# Fitting an antibody to a MerR family regulator

A phenylalanine sits amid the helices of this site, with aliphatic side chains, an arginine and a histidine for neighbours. The target is a MerR family transcriptional regulator from Cyanophyceae, possibly a single domain of it, and the binder is an antibody Fv. All structures and binding outcomes here are computed, with nothing measured.

Target sequence: MVTTEMKGLLKIGEVAAVSHLPIKTIRYYEEIGLLTPAVRRSEANYRLFEPNVLGRLAFIKRSQSLGLSLREIQEILAVHDQGQLPCDDVKQNLQQKVQ

Starting design: VH: QVQLVQSGAEVKKPGASVKVSCKASGYTISIFFFSWVRQAPGQGLEWMGVILSARRTQYAQKLQGRVTMTTDTSTSTAYMELRSLRSDDTAVYYCARQRFNYLHVWGQGTTVTVSS VL: DIQMTQSPSSLSASVGDRVTITCRASEDIYAVLSWYQQKPGKAPKLLIYAASFLLTGVPSRFSGSGSGTDFTLTISSLQPEDFATYYCQQFKDPSTFGQGTKLEIK

Folding the sequences together gives this model.
């Protein structure tokens, strides 16, 4: 539940408009787990996206242009996501204490 | 802990080629991008290109045709070769591990001097 | 290619000052921007990725903000070890660096 922190979250149509990707492409990427860390759920269970999904989509697009398959991209993103945080809650708490 | 160790300084004449190596430790090279960045004396950073594998490269437009980036996964080593050297190719050449959309870990740099 | 323009090219400041460095992209790069610190004779070090996320171990006096085309690096209270050149980098496609901002401590 993140209703108090939903400012700046994007609907799938807004993501599609800015990224110049079809809505069905973004939905497919989400369904296969490429966008998971940037996806949030409203109380009504609608998909919402962190603005950082745009940089993630740019990475996916660039990697595909280099000839990577979506499976290869998924492996890279999985390593990236693990290496950024031991877990999201711990890193967020540490950032709050420092700031 | 990931480390990148680069080959030593090179002195070359115009028209020659140079091949710089970058050995990685602590991770599997075949899944990660390596970027190469150079810096001429007193100048800023210039992105040269990126490689994931021998077939998956993107080079800066200004270097197309003169640069080749390769990897050897058996030794966890990335290579950058620059051909037809000119005096304005004198620079420190860095390799860097690209992580997602940023350059996280950098090698110590390799000085290449091109002089007649 | 996407051009990145930093301002100022150089500045002098005193320990304890708040310092602001800006970076402008020639087109929308979302938040696909990183900040690096480079001291003389050393390789660059990553400070901030995705415009505003501090790399673990970077002092909290560093912060980044912005999205789209206008980005800012701020040092809230300058320390002697912050004397360096700072670079922004976009990685939307293909990657380019800003020309750098040399920060001199008075």
């Amino acid at each position: 539940m993140v209703t108090t922190e939903m400012k700046g979250l994007l609907k799938i149509g807004e993501v599609a408009a800015v990224s110049h990707l079809p809505i069905k492409t973004i939905r497919y990427y989400e369904e296969i787990g490429l966008l998971t860390p940037a996806v949030r759920r409203s109380e009504a269970n609608y998909r919402l996206f962190e603005p950082n999904v745009l940089g993630r989509l740019a990475f996916i697009k660039r990697s595909q242009s280099l000839g990577l398959s979506l499976r290869e991209i998924q492996e890279i993103l999985a390593v990236h996501d693990q290496g950024q945080l031991p877990c999201d809650d711990v890193k967020q708490n540490l950032q709050q204490k420092v700031q | 802990q990931v480390q990148l160790v680069q080959s030593g300084a090179e002195v070359k004449k115009p028209g020659a080629s140079v091949k710089v190596s970058c050995k990685a430790s602590g991770y599997t090279i075949s899944i990660f991008f390596f970027s190469w960045v150079r810096q001429a004396p007193g100048q800023g950073l210039e992105w040269m290109g990126v490689i994931l594998s021998a077939r998956r490269t993107q080079y800066a437009q200004k270097l197309q045709g003169r640069v080749t980036m390769t990897t050897d996964t058996s030794t966890s080593t990335a290579y950058m070769e620059l051909r037809s050297l000119r005096s304005d190719d004198t620079a420190v050449y860095y390799c860097a591990r690209q992580r997602f959309n940023y350059l996280h870990v950098w090698g110590q740099g390799t000085t290449v001097t091109v002089s007649s | 290619d996407i051009q990145m323009t930093q301002s100022p090219s150089s500045l002098s400041a005193s320990v304890g000052d708040r310092v602001t460095i800006t970076c402008r992209a020639s087109e929308d790069i979302y938040a696909v921007l990183s900040w690096y610190q480079q001291k003389p004779g050393k390789a660059p070090k990553l400070l901030i990725y995705a415009a505003s996320f501090l790399l673990t171990g970077v002092p909290s006096r560093f912060s980044g903000s912005g999205s789209g085309t206008d980005f800012t690096l701020t040092i809230s209270s300058l320390q002697p070890e912050d004397f360096a050149t700072y670079y922004c980098q976009q990685f939307k496609d293909p990657s380019t660096f800003g020309q750098g901002t040399k920060l001199e401590i008075k």

Binder residues are marked HC (heavy chain) or LC (light chain), numbered sequentially along each; unmarked residues are the target's. Each design is made from and compared with the template, the best design so far.

Initially, HC Phe100 lies against the target's Phe59, while HC Asn101 and the LC Phe91 backbone hydrogen-bond to Arg62. HC Phe33 and HC Leu52 meet Leu68, HC Arg56 forms a salt bridge with Glu72, and LC Tyr30 reaches Val18.

## Design 1

With HC Phe100His + LC Tyr49Trp, predicted binding is much weaker. In the template, HC Phe100 in CDR-H3 rests against Arg56, Phe59, Leu77 and His80, and framework residue LC Tyr49 hydrogen-bonds to Gln84. The variant has no reliable pose. Histidine may be too polar for this largely hydrophobic patch, though either change could be responsible.

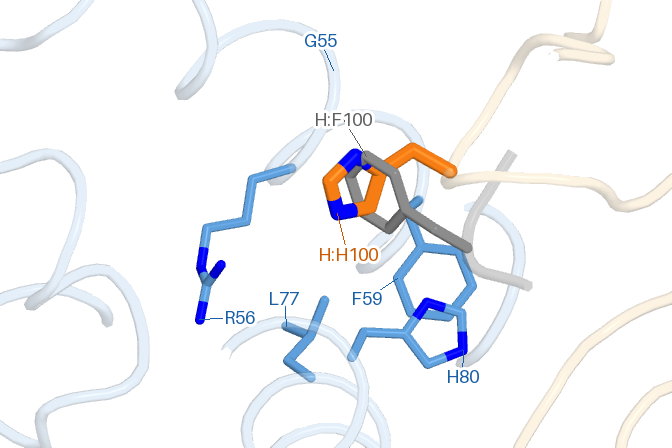
HC Phe100His beside Phe59, Leu77 and His80, with the old side chain gray, the new one orange and target residues blue. Only one of the repeated predictions is pictured each time, with dashes for its possible hydrogen bonds; the text counts only contacts that most of the models share.

## Design 2

HC Phe100Ser + LC Lys92Trp is predicted to bind far more weakly, and the model cannot settle on a pose. Serine offers little to cover Phe59 and Leu77. In CDR-L3, LC Lys92 only grazes Ala58 and Arg62, but a bulky tryptophan there could add to the loss.

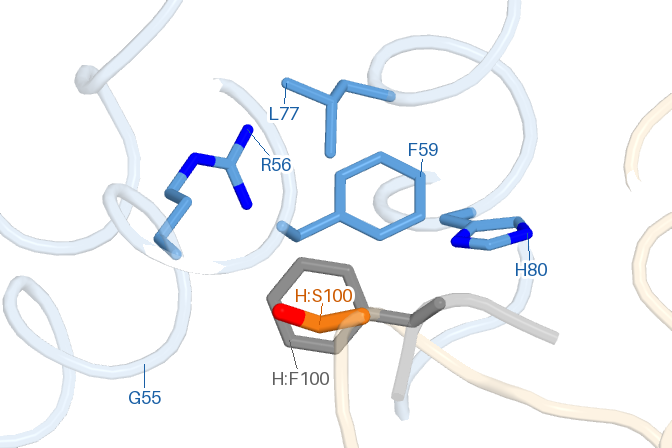
HC Phe100Ser with Arg56, Phe59, Leu77 and His80.

## Design 3

HC Arg97Tyr + HC Asn101Asp, both in CDR-H3, leaves predicted binding about the same. The binder adopts a different pose. HC Asp101 touches Gly55 but lacks the asparagine's hydrogen bonds to that backbone and to Arg62. HC Tyr97 bonds to the Gln84 backbone, where the arginine had no stable contact, so gain and loss may cancel. Neither change is kept.

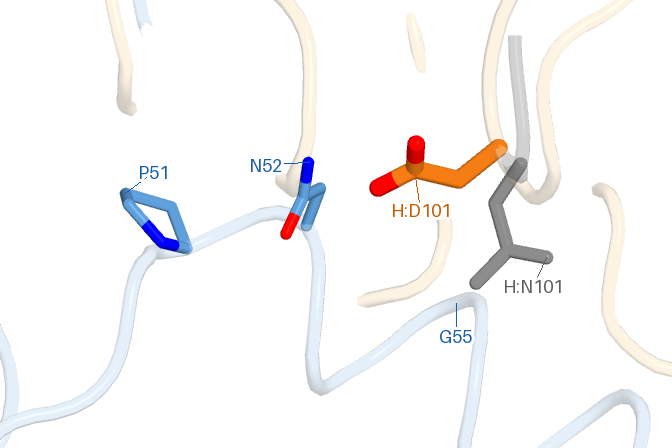
HC Asn101Asp near Pro51, Asn52 and Gly55, with the old binder overlaid on the new pose.

## Design 4

Predicted binding is far weaker for HC Phe33Arg + LC Tyr30Phe. No dependable pose emerges. In CDR-H1, a charged side chain replaces the ring that covers Leu66 and Leu68, plausibly a poor match for leucines. In CDR-L1, phenylalanine lacks the hydroxyl with which tyrosine can bond to the Val18 backbone. The effects cannot be separated.

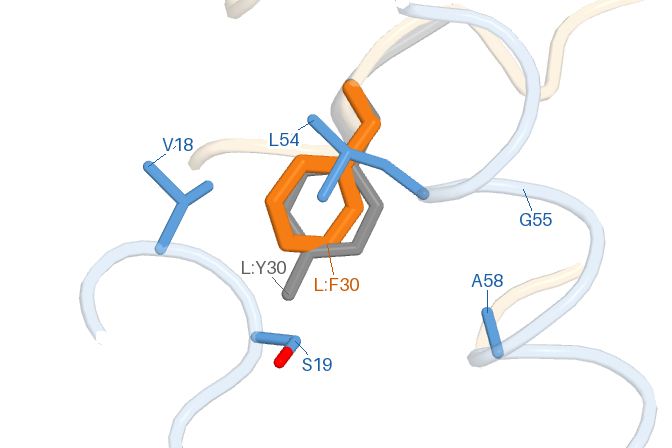
LC Tyr30Phe near Val18, Ser19 and Leu54, with the variant overlaid on the earlier pose.

## Design 5

HC Tyr102Met + LC Val32Ile + LC Tyr49Gly is predicted to bind about as tightly as the template, which stays. LC Ile32 meets Gly55 as valine did. HC Met102 gives up the tyrosine's contact with His80, but the pose shifts and HC Phe32 takes it over. LC Gly49 loses the Gln84 hydrogen bond, which therefore seems dispensable.

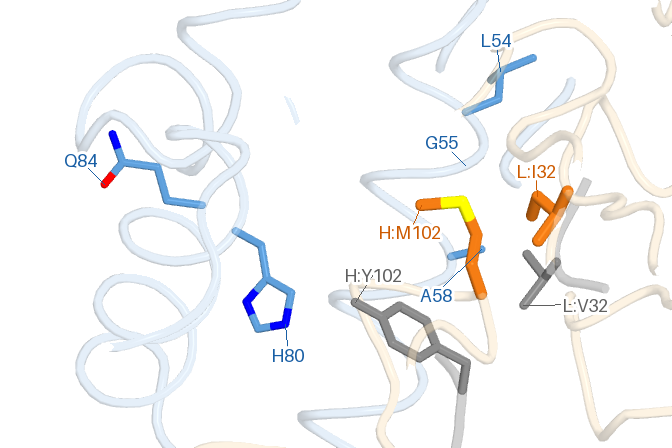
LC Val32Ile and HC Tyr102Met with Leu54, Gly55, Ala58, His80 and Gln84.

## Design 6

For HC Phe100Arg + LC Tyr30Asp, predicted binding is much weaker. The model finds no trustworthy pose. Both changes put charge where an aromatic ring met hydrophobic surface: Phe59 and Leu77 for the HC, Val18 and Leu54 for the LC. The new arginine might also be repelled by Arg56.

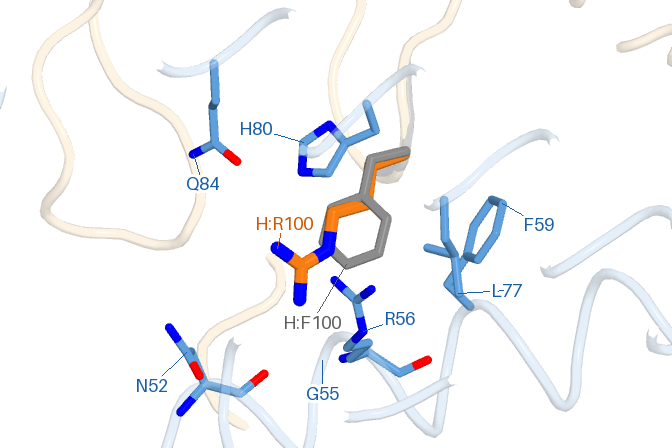
HC Phe100Arg near Arg56, Phe59, Leu77 and His80, with the variant overlaid on the earlier pose.

## Design 7

HC Arg55Ile + HC Gln58Tyr + LC Tyr49Thr makes predicted binding far weaker. In CDR-H2, HC Tyr58 leans on Leu66, which the glutamine only brushed, and HC position 55 has no lasting contact either way. LC Thr49 drops the Gln84 bond, as glycine did without net cost. The pose is different, but these contacts do not explain the loss.

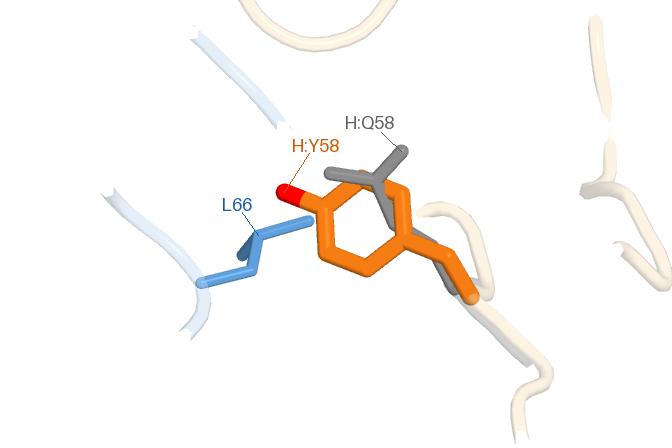
HC Gln58Tyr beside Leu66, with the old binder overlaid on the new pose.

## Design 8

HC Arg99His + LC Ala31Asn is predicted to bind more tightly and becomes the template. In CDR-H3, the arginine's hydrogen bond to the Val79 backbone gives way to histidine lying against His80, and the pose shifts. LC Asn31 in CDR-L1 comes lightly against Asn52 and Gly55, where alanine had no steady contact. A compact ring may suit His80, although either change could supply the gain.

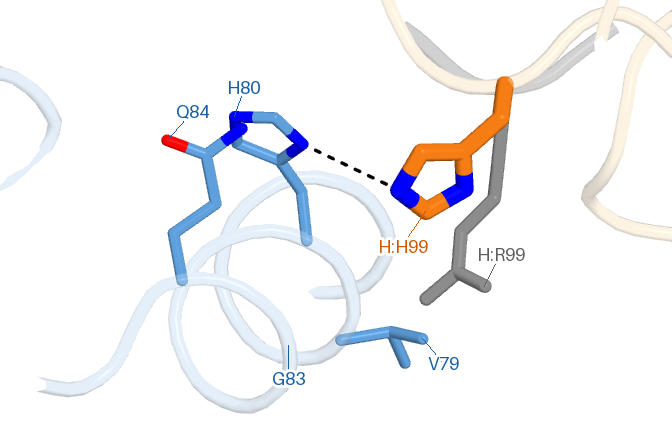
HC Arg99His with Val79, His80, Gly83 and Gln84.

## Design 9

Predicted binding is weaker with LC Tyr30Ile + LC Leu54Ala + LC Lys92Glu. LC Ile30 reaches Val18, Ser19 and Leu54 without the tyrosine's hydrogen bond. LC Ala54, like the leucine it replaces, makes no stable contact, and LC Glu92 forms no salt bridge with Arg62. The pose shifts and HC Asn101 loses its Arg62 bond, so the cost may be indirect.

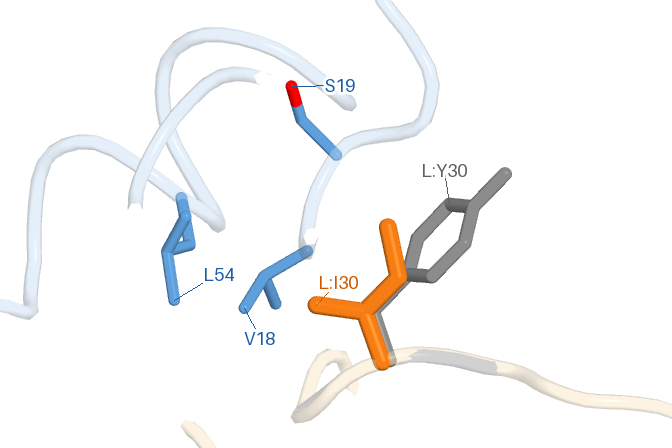
LC Tyr30Ile near Val18, Ser19 and Leu54, with the old binder overlaid on the new pose.

## Design 10

HC Phe33Val + LC Val32Gln is predicted to bind much more weakly. HC Val33 meets Phe59 and Ile76 instead of Leu66 and Leu68, while LC Gln32 trades Gly55 for Ala58. In the shifted pose, HC Asn101 and LC Tyr30 lose their hydrogen bonds. Valine is hydrophobic but perhaps too small to seat the binder as phenylalanine does.

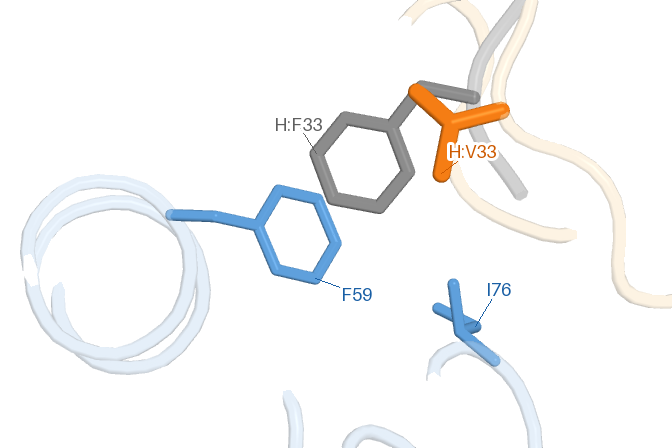
HC Phe33Val beside Phe59 and Ile76, with the old binder overlaid on the new pose.

## Design 11

With HC Asn101Tyr + LC Tyr30Trp + LC Val32Thr, predicted binding is weaker. LC Trp30 keeps the Val18 backbone bond and extends to Ser19, Leu57 and Ala58, while LC Thr32 only skims Gly55. HC Tyr101 lies against Asn52 and Gly55 without the asparagine's hydrogen bonds. The pose is different, and the broader tryptophan contact apparently does not compensate.

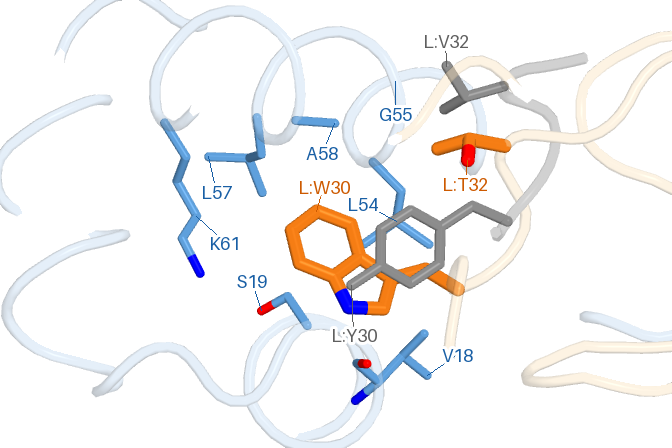
LC Tyr30Trp and LC Val32Thr with Val18, Ser19, Leu54, Gly55, Leu57 and Ala58.

## Design 12

HC Asn101Thr + LC Leu55His gives far weaker predicted binding. HC Thr101 touches Gly55 but bonds to neither it nor Arg62, and LC position 55 in CDR-L2 has no steady contact before or after. As the pose shifts, HC Phe33 and HC Leu52 leave Leu68. Lost hydrogen bonds may be only part of the cause, since design 3 gives them up at no net cost.

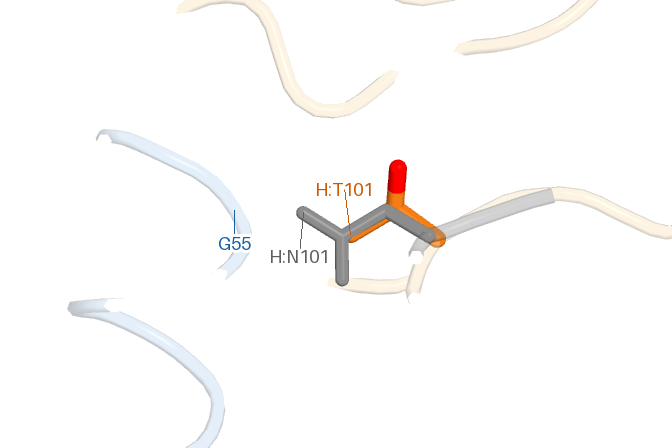
HC Asn101Thr beside Gly55, with the old binder overlaid on the new pose.

## Design 13

LC Asn31Arg + LC Tyr49Ile + LC Asp93Thr is predicted to bind far more weakly, with no credible pose. LC Asp93 in CDR-L3 lies against Arg62, so threonine removes a potentially helpful negative charge. Arginine may also crowd Asn52 and Gly55. LC Tyr49 has only a marginal Gln84 contact to lose, but no single cause is established.

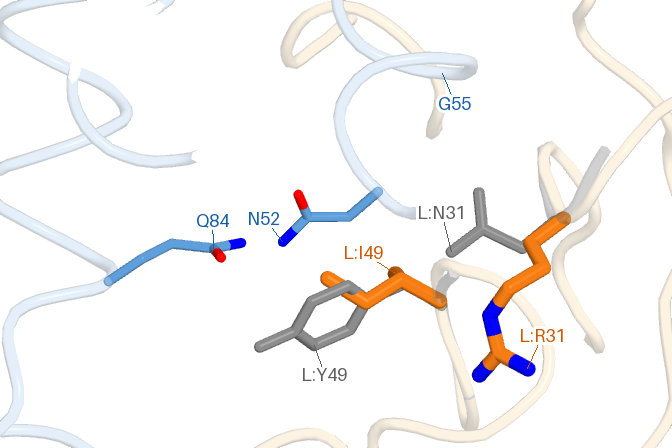
LC Tyr49Ile and LC Asn31Arg near Asn52, Gly55 and Gln84, with the variant overlaid on the earlier pose.

## Design 14

Predicted binding is stronger with HC Ile31Asn + LC Tyr30Met + LC Leu55Val, and this design becomes the template. LC Met30 fits against Val18, Ser19 and Leu54, so the tyrosine's hydrogen bond appears unnecessary. In CDR-H1, HC Asn31 meets Val79 where isoleucine met Ile76; LC Val55 makes no lasting contact.

The pose shifts: HC Phe32 gains His80 and HC His99 bonds to the Gly83 backbone, while HC Phe33 leaves Leu68. Methionine's flexibility may allow this reseating, but the changes share the credit.

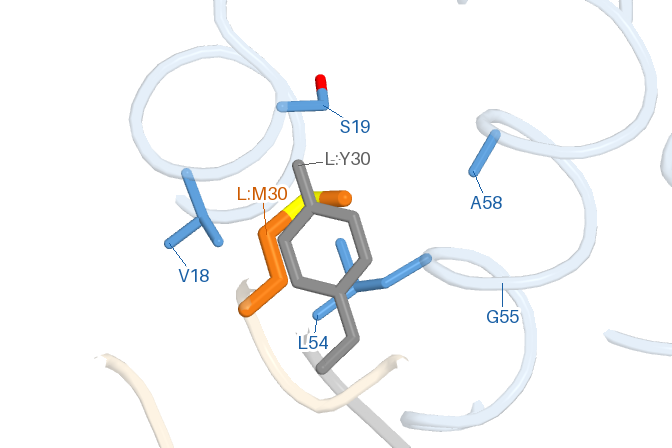
LC Tyr30Met with Val18, Ser19, Leu54, Gly55 and Ala58.

## Design 15

HC Leu52Lys + HC Phe100Tyr leaves predicted binding much weaker and the pose unresolved. Lysine brings charge to the CDR-H2 position that covers Leu68 and Ile76. Tyrosine adds a hydroxyl to the ring beside Phe59, Leu77 and His80. Either could be costly to bury without a polar partner.

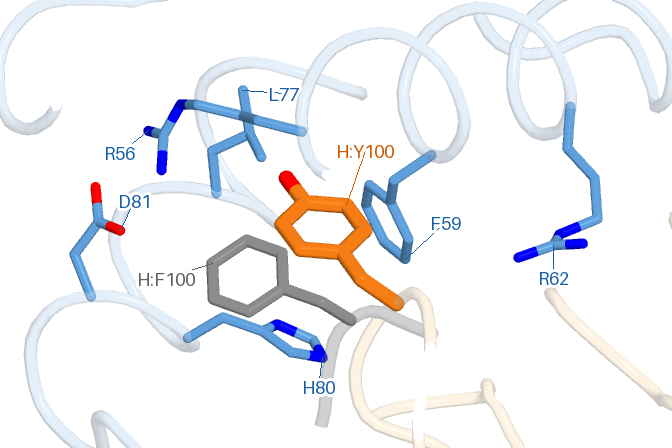
HC Phe100Tyr near Phe59, Leu77, His80 and Asp81, with the variant overlaid on the earlier pose.

## Design 16

Predicted binding is essentially unchanged by HC Leu52Asn + HC Phe100Leu + HC Asn101Asp, so the template stays. HC Leu100 keeps the contacts with Phe59, Leu77 and His80 and adds Arg56, suggesting that hydrophobicity matters more here than aromaticity. HC Asn52 only grazes Leu68 and Ile76, and HC Asp101 again lacks the hydrogen bonds. In the shifted pose, HC Phe33 and HC Ala54 pick up Ile76, perhaps offsetting these losses.

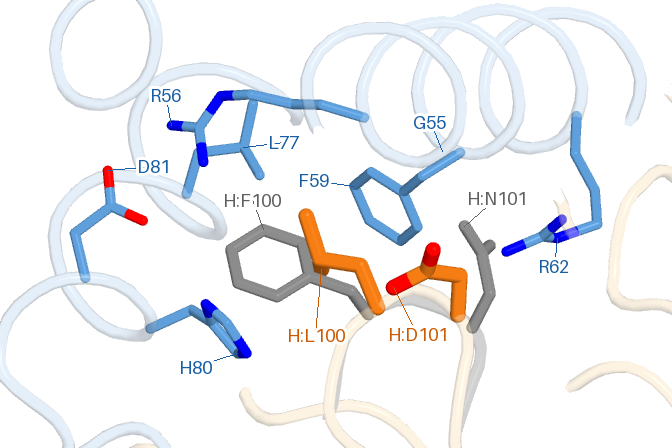
HC Phe100Leu and HC Asn101Asp with Gly55, Arg56, Phe59, Arg62, Leu77 and His80.

## Design 17

HC Phe32Tyr + HC Phe100Leu + HC Tyr102Trp is predicted to bind more tightly, and all three changes enter the template. HC Tyr32 keeps the ring contact with Val79 and His80. HC Leu100 holds Phe59 and His80 but loses Leu77. HC Trp102 has no stable contact, where tyrosine brushed Gly55, and HC His99 lets go of Gly83. These contacts do not account for the gain.

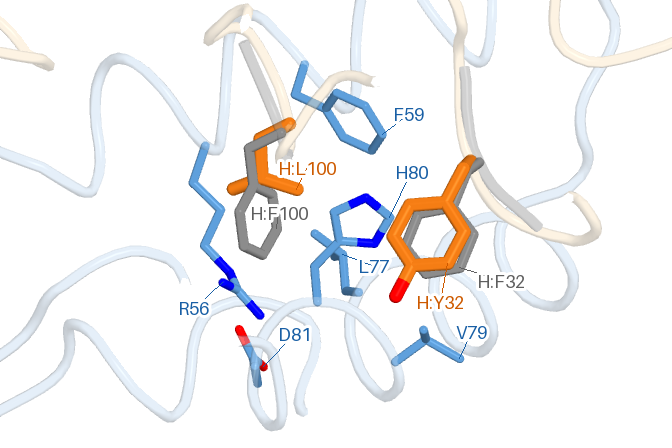
HC Phe100Leu and HC Phe32Tyr with Phe59, Leu77, Val79 and His80.

## Design 18

With HC Asn31Ser + HC Phe33Arg + LC Tyr49Lys, predicted binding is far weaker. As in design 4, a variant carrying HC Arg33 has no reliable pose, which suggests that charge is unwelcome where the ring now covers Phe59 and Leu66. Serine also shortens the side chain facing Ile76 and Val79, and lysine replaces a slight contact with Cys87.

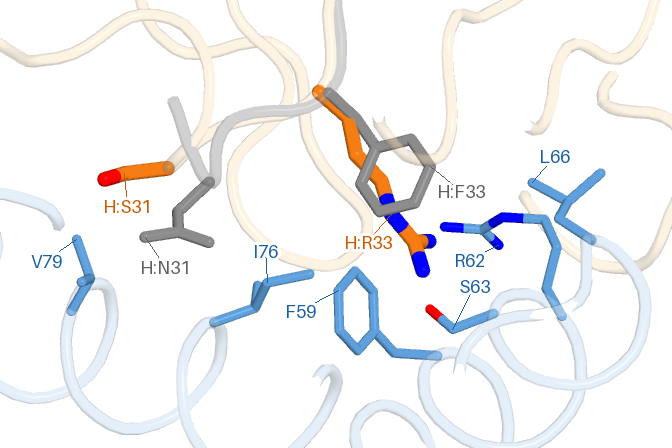
HC Phe33Arg and HC Asn31Ser near Phe59, Leu66, Ile76 and Val79, with the variant overlaid on the earlier pose.

## The final design

Design 17 is the best overall, with a confidently modelled interface and predicted binding far stronger than the start. It carries HC Ile31Asn + HC Phe32Tyr + HC Arg99His + HC Phe100Leu + HC Tyr102Trp + LC Tyr30Met + LC Ala31Asn + LC Leu55Val.

Final sequence: VH: QVQLVQSGAEVKKPGASVKVSCKASGYTISNYFFSWVRQAPGQGLEWMGVILSARRTQYAQKLQGRVTMTTDTSTSTAYMELRSLRSDDTAVYYCARQHLNWLHVWGQGTTVTVSS VL: DIQMTQSPSSLSASVGDRVTITCRASEDIMNVLSWYQQKPGKAPKLLIYAASFLVTGVPSRFSGSGSGTDFTLTISSLQPEDFATYYCQQFKDPSTFGQGTKLEIK

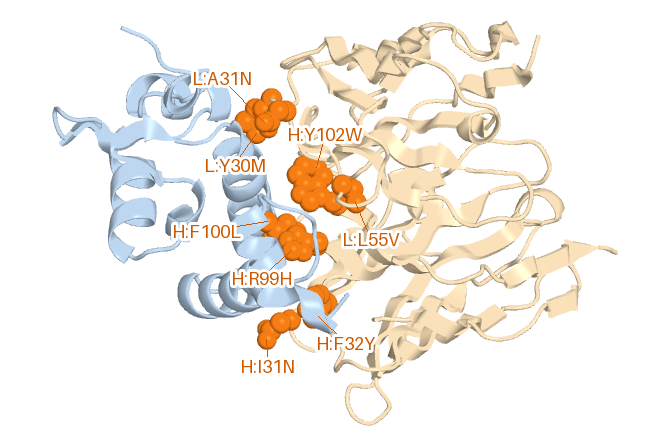
The whole final complex, with the target pale blue, the binder pale orange and side chains that differ from the start as orange spheres.

## What this target wants

Every design combines changes, so these preferences are inferred. The predictions favor nonpolar cover for Phe59: leucine or phenylalanine at HC position 100, and phenylalanine at HC position 33, which also meets Leu66. HC Leu52 continues this surface over Leu68 and Ile76. Around Val79 and His80 they favor rings, HC Tyr32 and HC His99, with HC Asn31 alongside.

On the light chain, the favored design puts flexible, hydrophobic LC Met30 against Val18 and Leu54. LC Asn31 bonds to the Pro51 backbone, LC Phe53 meets Asn52, and LC Val55 reaches Pro86.

The polar anchors are HC Asn101, bonded to the Gly55 backbone and Arg62, and the LC Phe91 backbone, also bonded to Arg62. Aspartate at HC position 101 appears tolerated, while tyrosine and threonine occur only with weaker predicted binding. HC Arg56 pairs with Glu72 and bonds to the Leu66 and Gly67 backbone, though its importance is untested.

The predictions argue against histidine, serine, arginine or tyrosine at HC position 100, arginine or valine at HC position 33, and, less firmly, charge at HC position 52 or LC position 30.